The surface in question is a stretch of β-strands and connecting loops, with a helix alongside, where acidic, basic and hydrophobic side chains lie close together. It belongs to a pancrustacean protein containing an alpha-galactosidase A C-terminal β-sandwich domain, and the binder is a 113-residue nanobody. All structures and effects on binding described here come from computation, with nothing measured.

The target sequence: MDNTCMYSSNLCLRLIIGNFGLSYEQCKTQMAIWAILAAPLLMSVDLRTIKPEYKAILQNRKIIAVDQDPLGIQGRRIYKHKGIEIWSRPITPLFQNYFSYAIAFVNRRTDGTPSDVAVTLKELGLTSPTGYRVEDLYEDVDYGVLSPQTKIKVKVNPSGVVILRADVQPDFPRRVPYYTTPKTVFNPLHQVFRIRNNNGFSTR

The starting nanobody: DVQLQASGGGSVQAGGSLRLSCVASQNIDGVDEYGWYRQVPGSQRERVALIHGNIILYAGSVEGRFTISRDNAKNSIYLQMNNLKPEDSAVYYCRAKAGGSYWGQGTQVTVSS

The predicted pose of the binder on its target:
């Protein structure tokens, strides 16, 4: 089975419908790229015989929310070098002229060691001075509000993916924190920990 | 009842290196985040480095110079600090988060020009 079709818009959906000839990591990668490309999900055949771990990938509500984002803007690959790819999709919410983003880090290498990908949010195109609330959508980890100057180092398994959601922060998020538990949206310590100094680093 | 012991601070000239260590007195169930923080008198405590999930974060001011690492067998986390600057002078605290937070007592780092 040739996986090169994963990068051609909707052609990769046929591989998922039939039954995966893909590893668990490759399935995670395909689902993340679907969401970035705004590909139709769940409109395919119901596969009630799919293994539970693969079914959990397809039912990930946070990634589905990215796929079904109301802006309908399709994402694209913004970086490719030596088996590492970075994909980006503008999504809601918006603040002024700044989008929120879904960012996927993909490791096409299969040599068995995870790759470290180091970037600033600014290098990903995330430039709002109010910062971005960043969340890992598979691991369900909320990193709080990060500035454009923040450098992140992302560990990506062979054939795998890390997909993040970076929600641009206004003066006030669209959802009021007092409505939900404070630990999920606002942490007073994170407001204090907002980083200011960066070294203006440019990457090579 | 669980205690974090931070050590490895000291005085060093600018450009030098230090390695901070933080050892937990016993295994802490459910730790999902480890970090190093620093505080200069009169200022709020700031995050220097963090390990959580698939991501390591560094403050921009220490990027490329500091490295956080973990040794689970020794219940320890480390902060390797290279090319130290006078602005890095502070009390450094380690933290382990498992629902609530466990903090070390701090270790002083002083960098002279």
């Amino acid at each position: 089975m040739d996986n090169t079709c994963m990068y051609s818009s909707n052609l990769c959906l046929r591989l998922i419908i039939g039954n995966f000839g893909l590893s668990y990591e490759q399935c995670k990668t395909q689902m993340a790229i679907w969401a970035i490309l705004a590909a139709p999900l769940l409109m395919s055949v119901d596969l009630r015989t799919i293994k539970p771990e693969y079914k959990a990938i397809l039912q990930n509500r946070k990634i589905i929310a990215v796929d079904q984002d109301p802006l309908g803007i399709q994402g694209r690959r913004i970086y490719k070098h030596k088996g590492i790819e970075i994909w980006s999709r503008p999504i809601t919410p918006l603040f002024q002229n700044y989008f929120s983003y879904a960012i996927a880090f993909v490791n096409r290498r299969t040599d068995g060691t995870p790759s470290d990908v180091a970037v600033t949010l600014k290098e990903l195109g995330l430039t709002s001075p109010t910062g971005y609330r960043v969340e890992d959508l598979y691991e369900d980890v909320d990193y709080g509000v990060l500035s454009p100057q923040t450098k992140i180092k992302v560990k990506v398994n062979p054939s795998g993916v890390v997909i993040l959601r970076a929600d641009v922060q206004p003066d006030f998020p669209r959802r009021v924190p007092y409505y939900t538990t404070p630990k999920t949206v606002f942490n007073p310590l994170h407001q204090v920990f907002r980083i200011r100094n960066n070294n203006g680093f440019s990457t090579r | 009842d669980v205690q974090l012991q931070a050590s490895g601070g000291g005085s060093v000239q600018a450009g030098g290196s230090l390695r901070l260590s933080c050892v937990a007195s016993q295994n802490i169930d459910g730790v999902d985040e480890y970090g190093w923080y620093r505080q200069v008198p009169g200022s709020q405590r700031e995050r220097v480095a963090l390990i959580h999930g698939n991501i390591i974060l560094y403050a921009g001011s220490v990027e490329g110079r500091f490295t956080i690492s973990r040794d689970n067998a020794k219940n320890s986390i480390y902060l390797q600090m290279n090319n130290l600057k006078p602005e890095d002078s502070a009390v450094y605290y380690c933290r382990a988060k498992a629902g609530g937070s466990y903090w070390g007592q701090g270790t002083q780092v002083t960098v002279s020009s």

Residues are numbered sequentially along each chain, without an antibody numbering scheme. Each mutant is made from, and compared with, the best design so far, which I call the template. The first template is the starting nanobody, which has no reliably predicted position on the target.

We begin with N54I, I55L and Y58L in CDR2, and the modelled interface deteriorates. The mutant trades an amide and a phenol for aliphatic side chains and reshapes the isoleucine. Neither it nor the template docks convincingly, so there are no contacts to explain the difference.

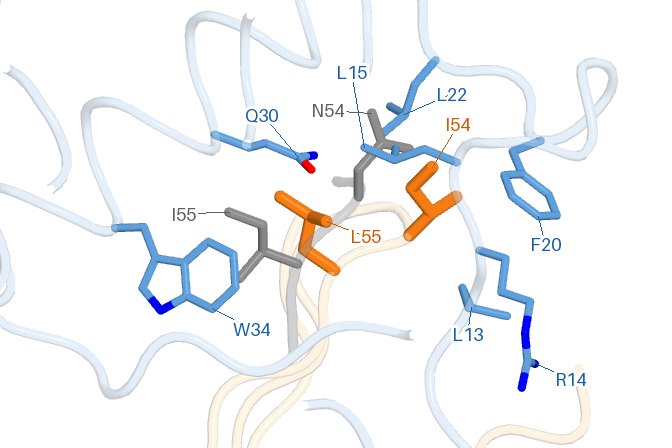
N54I and I55L near target Arg14, Phe20 and Trp34, with the old binder laid onto the new pose; old side chains are gray, new ones orange and target residues blue. Here and below, any dashes link polar atoms that lie close in one sampled model; the text follows the consensus of the predictions, so the two can differ.

With N54Y alone, the modelled interface also deteriorates. Tyrosine offers a broad ring and a hydroxyl in place of the small amide, but the nanobody's placement remains uncertain.

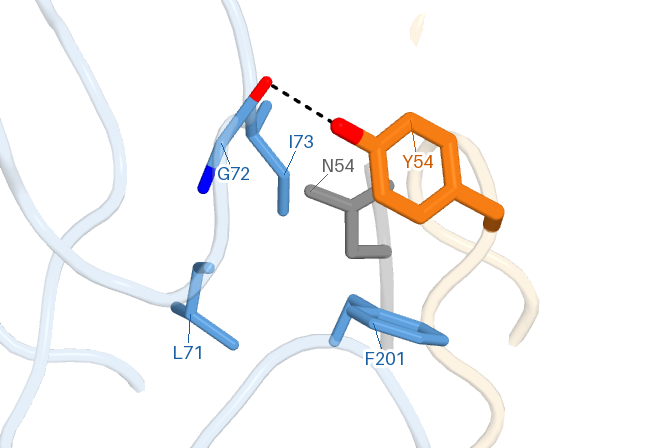
N54Y with target Leu71, Ile73 and Phe201, the old binder laid onto the new pose.

N54H tries a smaller, more polar ring, and the modelled interface deteriorates. Histidine can donate and accept hydrogen bonds, as asparagine can, yet no partner can be assigned to it with confidence.

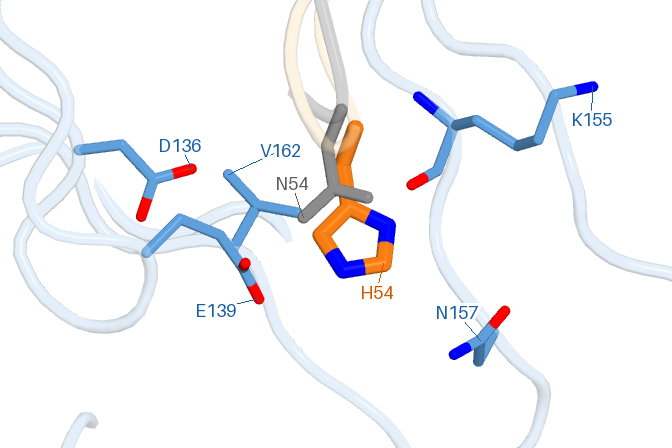
N54H with target Asp136, Glu139, Lys155 and Val162.

Pairing G53L with N54I gives a poorer modelled interface too. These mutations make CDR2 greasier and remove a flexible glycine, but without a dependable pose I cannot say whether either property matters.

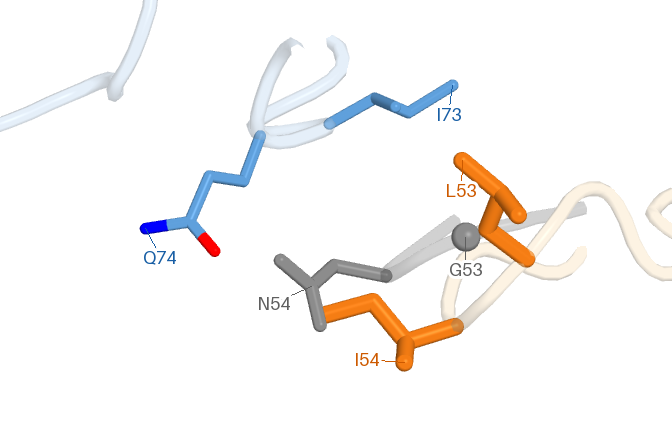
G53L and N54I with target Ile73 and Gln74, the old binder laid onto the new pose.

Under I55T, the modelled interface deteriorates. Threonine keeps the β-branch while being smaller and more polar. The mutant still finds no definite site, so the cause is open.

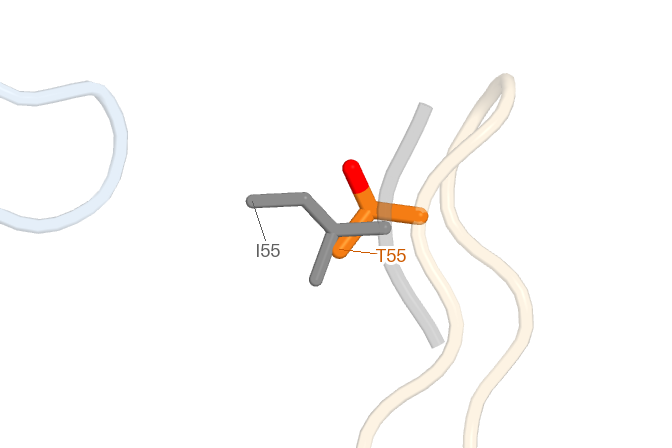
I55T, the old binder laid onto the new pose, with no target residue close enough to draw.

H52D and A59T come next, and the modelled interface deteriorates. CDR2 gains a negative charge and a hydroxyl, neither of which can be tied to a particular target residue.

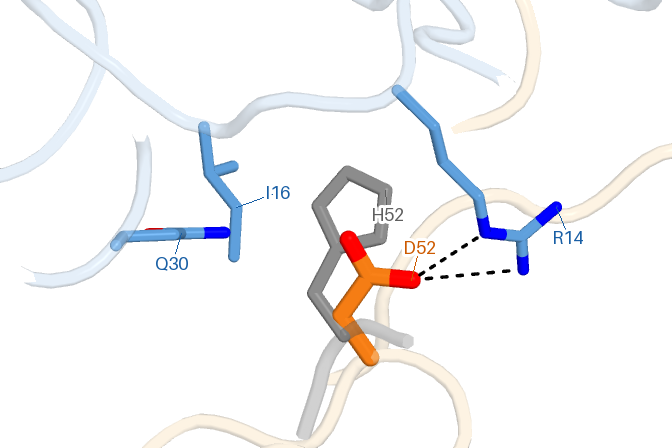
H52D with target Arg14, Ile16 and Gln30, the old binder laid onto the new pose.

The combination of H52E, N54D and I56S likewise worsens the modelled interface. CDR2 becomes distinctly acidic and loses a hydrophobic side chain, while the docking stays unresolved. The starting nanobody remains the template.

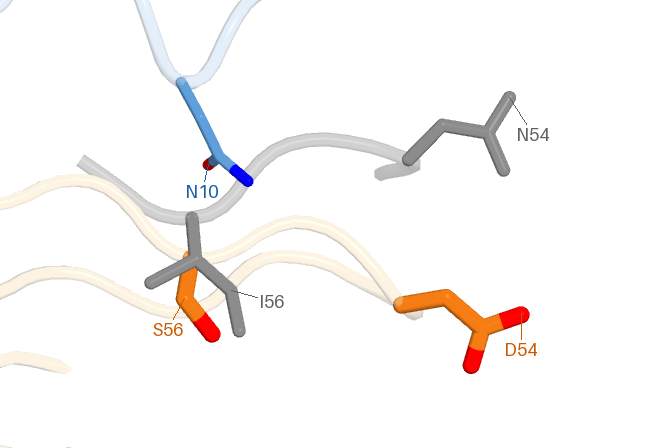
N54D and I56S with target Asn10, the old binder laid onto the new pose.

With N54R, the modelled interface improves, and the nanobody takes up a defined position. Its Arg54 forms a salt bridge with target Glu139, packs against Glu139 and Val162, and hydrogen-bonds to Asn157. Its main chain pairs with that of target Lys155.

Arginine probably suits this spot because its long aliphatic stem can lie on a hydrophobic surface while the charged tip reaches a carboxylate, a combination that none of the earlier residues here offers. That apparently outweighs the like charge of nearby target Lys28. This mutant becomes the template.

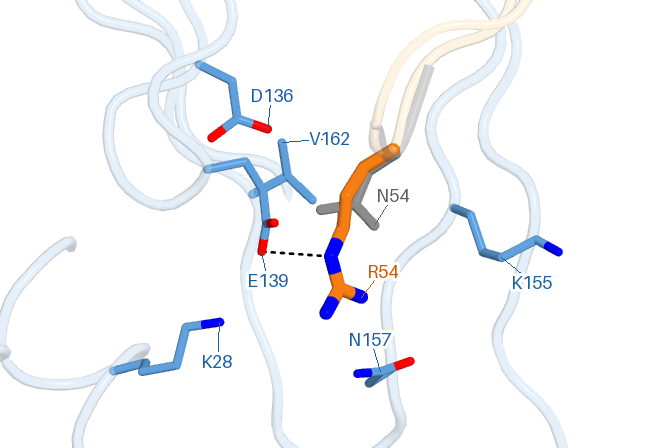
N54R with target Lys28, Asp136, Glu139, Lys155, Asn157 and Val162.

Adding G53H makes the modelled interface deteriorate sharply. The binder's Gly53 only grazes target Tyr143, and with histidine in its place the defined pose is lost. In this setting, the ring may crowd its neighbours, or the backbone may need glycine's freedom.

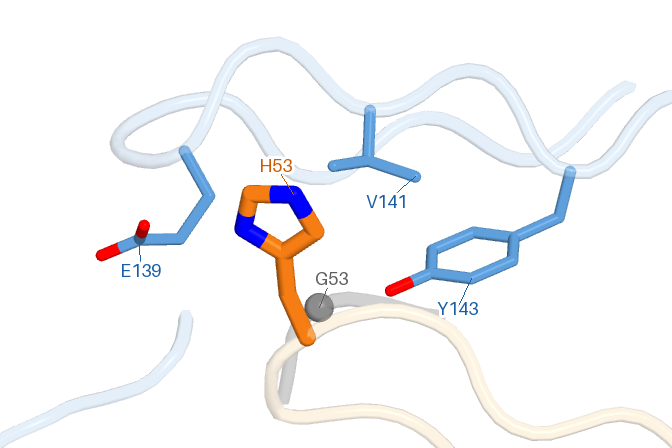
G53H with target Glu139, Val141 and Tyr143, the mutant laid onto the template's pose.

For Y58L, the modelled interface deteriorates. The main-chain hydrogen bond from binder position 58 to target Lys151 survives, and the changes appear further along CDR2. Binder His52 loses its backbone hydrogen bond to target Tyr143. Arg54 gains packing against target Lys155 but gives up its packing on Glu139 and its hydrogen bond to Asn157. I infer that the tyrosine helps to seat CDR2 indirectly.

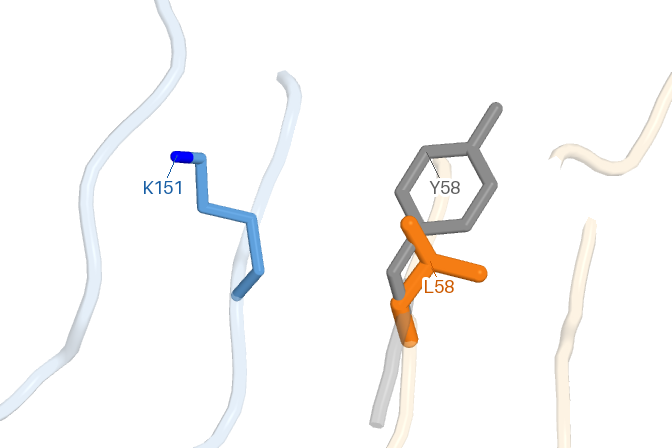
Y58L with target Lys151.

When G53H is combined with A98D in CDR3, the modelled interface deteriorates severely. Binder Ala98 has no persistent contact with the target, and the mutant cannot be placed reliably. Since G53H alone does the same, we learn only that the aspartate does not rescue it.

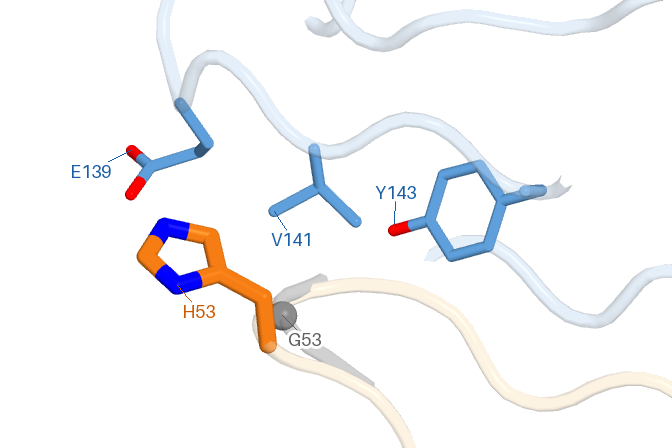
G53H from the double mutant, laid onto the template's pose, with target Glu139, Val141 and Tyr143.

G53H now appears with E33D and H52K, and the modelled interface improves greatly. Binder Lys52 keeps the old histidine's packing on target Val141 and Tyr143, along with the backbone hydrogen bond to Tyr143, and adds a hydrogen bond to the main chain of Asp142. His53 packs against target Glu139 and Val141 and hydrogen-bonds to Glu139. Arg54 loses its bond to Asn157 but gains a salt bridge with Asp136. Position 33, in CDR1, makes no lasting contact before or after.

The histidine that was so disruptive is now accommodated, so its effect depends on its companions. A flexible lysine next door may leave it more room, though the three mutations cannot be credited separately. All are carried into the new template.

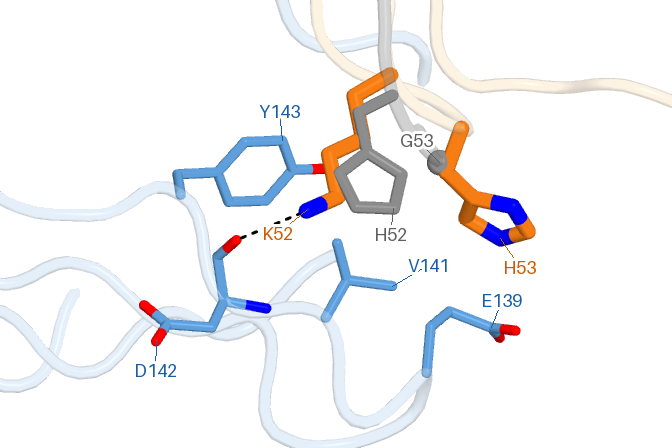
H52K and G53H with target Glu139, Val141, Asp142 and Tyr143.

Mutating CDR1 with D32N and Y34V improves the modelled interface further. Neither position touches the target consistently in either design, and binder Arg54 actually loses its salt bridge with Glu139, keeping the one with Asp136. The contacts do not explain the gain, although removing a negative charge and a bulky ring could act indirectly. The template takes both mutations.

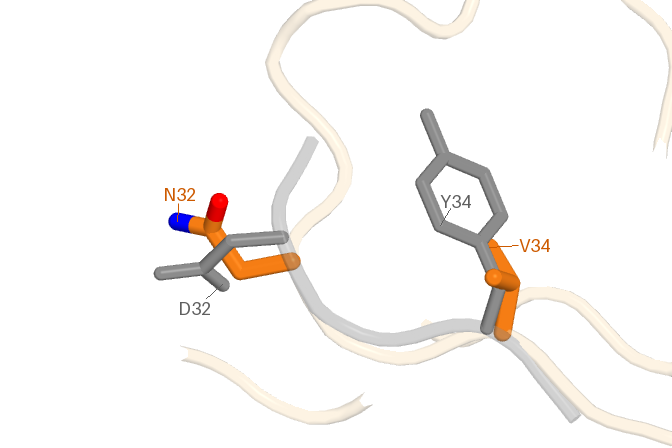
D32N and Y34V, with no target residue close enough to draw.

K52N, I55V and Y58S together cause a large deterioration in the modelled interface. Binder Asn52 hydrogen-bonds to target Tyr143 but lacks the lysine's packing and its bond to the Asp142 backbone. Val55 still touches target Tyr143 and Ile152, but no longer reaches Val154 and Leu164 as isoleucine does. Ser58 preserves the main-chain bond to Lys151.

Elsewhere, binder His53 leaves Val141 and Arg54 loses its salt bridge to Asp136. New contacts from binder Arg47 and Leu50 to target Tyr143 do not compensate. All three side chains have shrunk, and lost packing is a likely cause, but the blame cannot be divided.

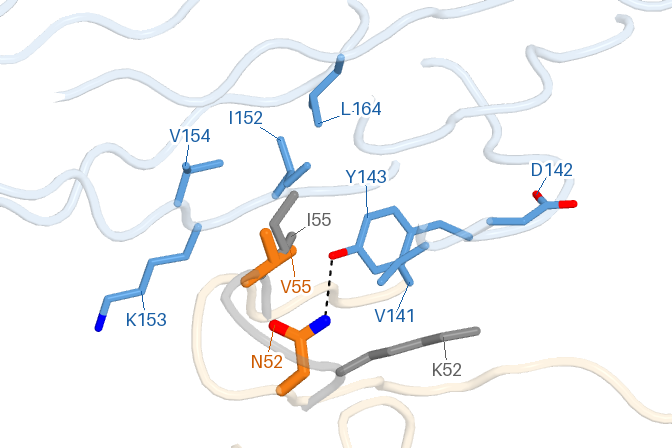
K52N and I55V with target Val141, Asp142, Tyr143, Ile152, Val154 and Leu164.

With R54M and L57I, the modelled interface deteriorates substantially. Binder Met54 keeps the main-chain bond to target Lys155 and packs against that residue, but the Asp136 salt bridge and the packing on Glu139 and Val162 are gone. Relieving the like-charge contact with Lys28 is evidently not enough. Meanwhile, binder position 57 stays on target Leu146 but exchanges Ile152 for Tyr143. Either mutation could account for the drop.

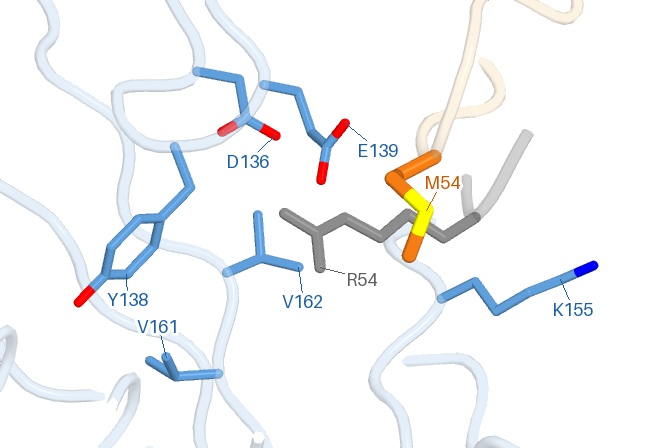
R54M with target Asp136, Glu139, Lys155 and Val162.

R54L with I55R moves the arginine one position along, and the modelled interface deteriorates drastically, leaving no trustworthy pose. Leucine cannot form a salt bridge with target Asp136, and the new arginine puts a charge where binder Ile55 nestles among Tyr143, Ile152, Val154 and Leu164. The net charge is unchanged, which suggests that its placement matters.

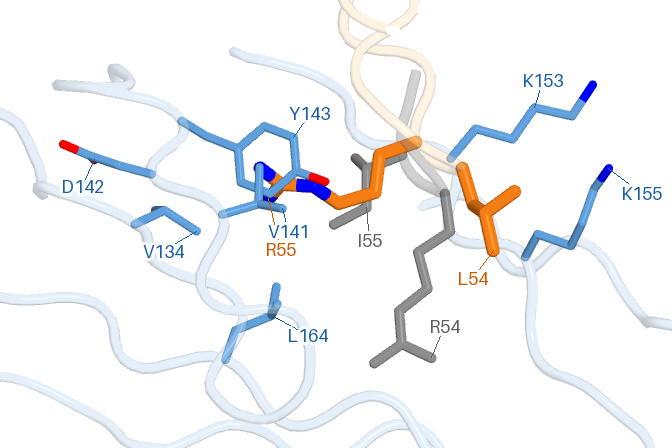
R54L and I55R with target Val141, Tyr143, Lys155 and Leu164, the mutant laid onto the template's pose.

L57M looks conservative, yet the modelled interface deteriorates markedly. Binder Leu57 packs against target Leu146 and Ile152, whereas methionine, like isoleucine before it, contacts Leu146 and Tyr143. Arg54 also loses its salt bridge to Asp136. With this mutation isolated, shape seems to count beyond hydrophobicity: leucine's forked tip may be what holds it against Ile152.

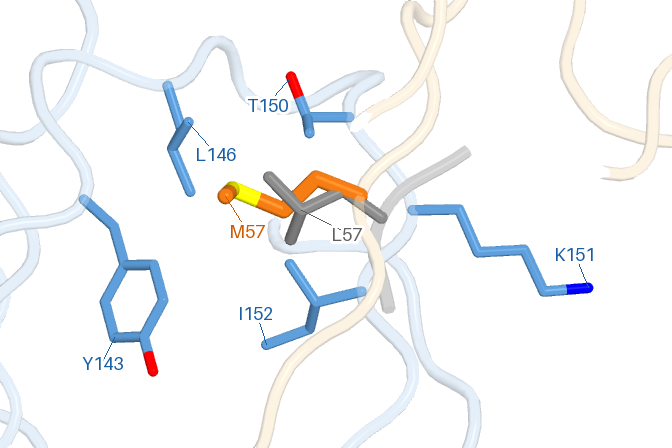
L57M with target Tyr143, Leu146 and Ile152.

The best design overall is therefore the template carrying D32N, E33D, Y34V, H52K, G53H and N54R. Its modelled interface is confidently placed and greatly improved over the start.

Its sequence: DVQLQASGGGSVQAGGSLRLSCVASQNIDGVNDVGWYRQVPGSQRERVALIKHRIILYAGSVEGRFTISRDNAKNSIYLQMNNLKPEDSAVYYCRAKAGGSYWGQGTQVTVSS

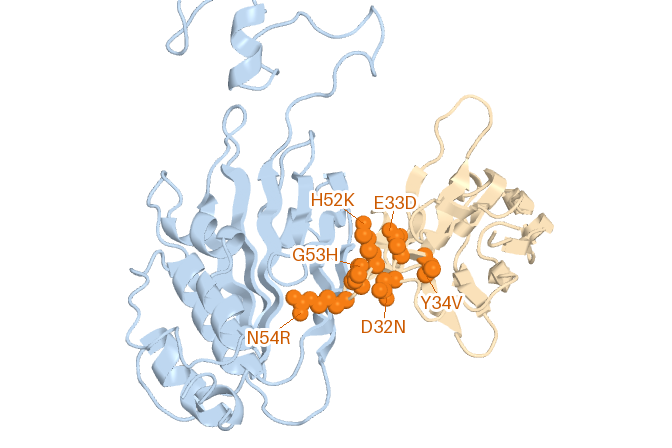
The final complex, with the target pale blue, the binder pale orange and side chains that differ from the start as orange spheres.

For this target, the predictions favor a binder whose CDR2 runs along the edge of a strand, with the main chain of binder residues 54, 56 and 58 hydrogen-bonded to target Lys155, Lys153 and Lys151. Position 54 does best with a long, positively charged arginine that reaches Asp136 and packs on Glu139 and Val162. Ile55 fills the hydrophobic patch of target Tyr143, Ile152, Val154 and Leu164, and Leu57 covers Leu146 and Ile152. Binder Lys52 lies on Val141 and Tyr143 while bonding to the Asp142 backbone, and His53 rests on Val141. Binder Ile56 packs against Lys153, and framework Glu63 forms a salt bridge with Lys151.

The predictions also favor keeping Tyr58 and the CDR1 residues Asn32, Asp33 and Val34, whose side chains seem to act indirectly. They argue against replacing Leu57 even with a similar residue, and against introducing His53 without its companion mutations. On the less direct evidence of combined mutants, they also discourage giving up Arg54, shortening Lys52, and putting a smaller or charged side chain at position 55.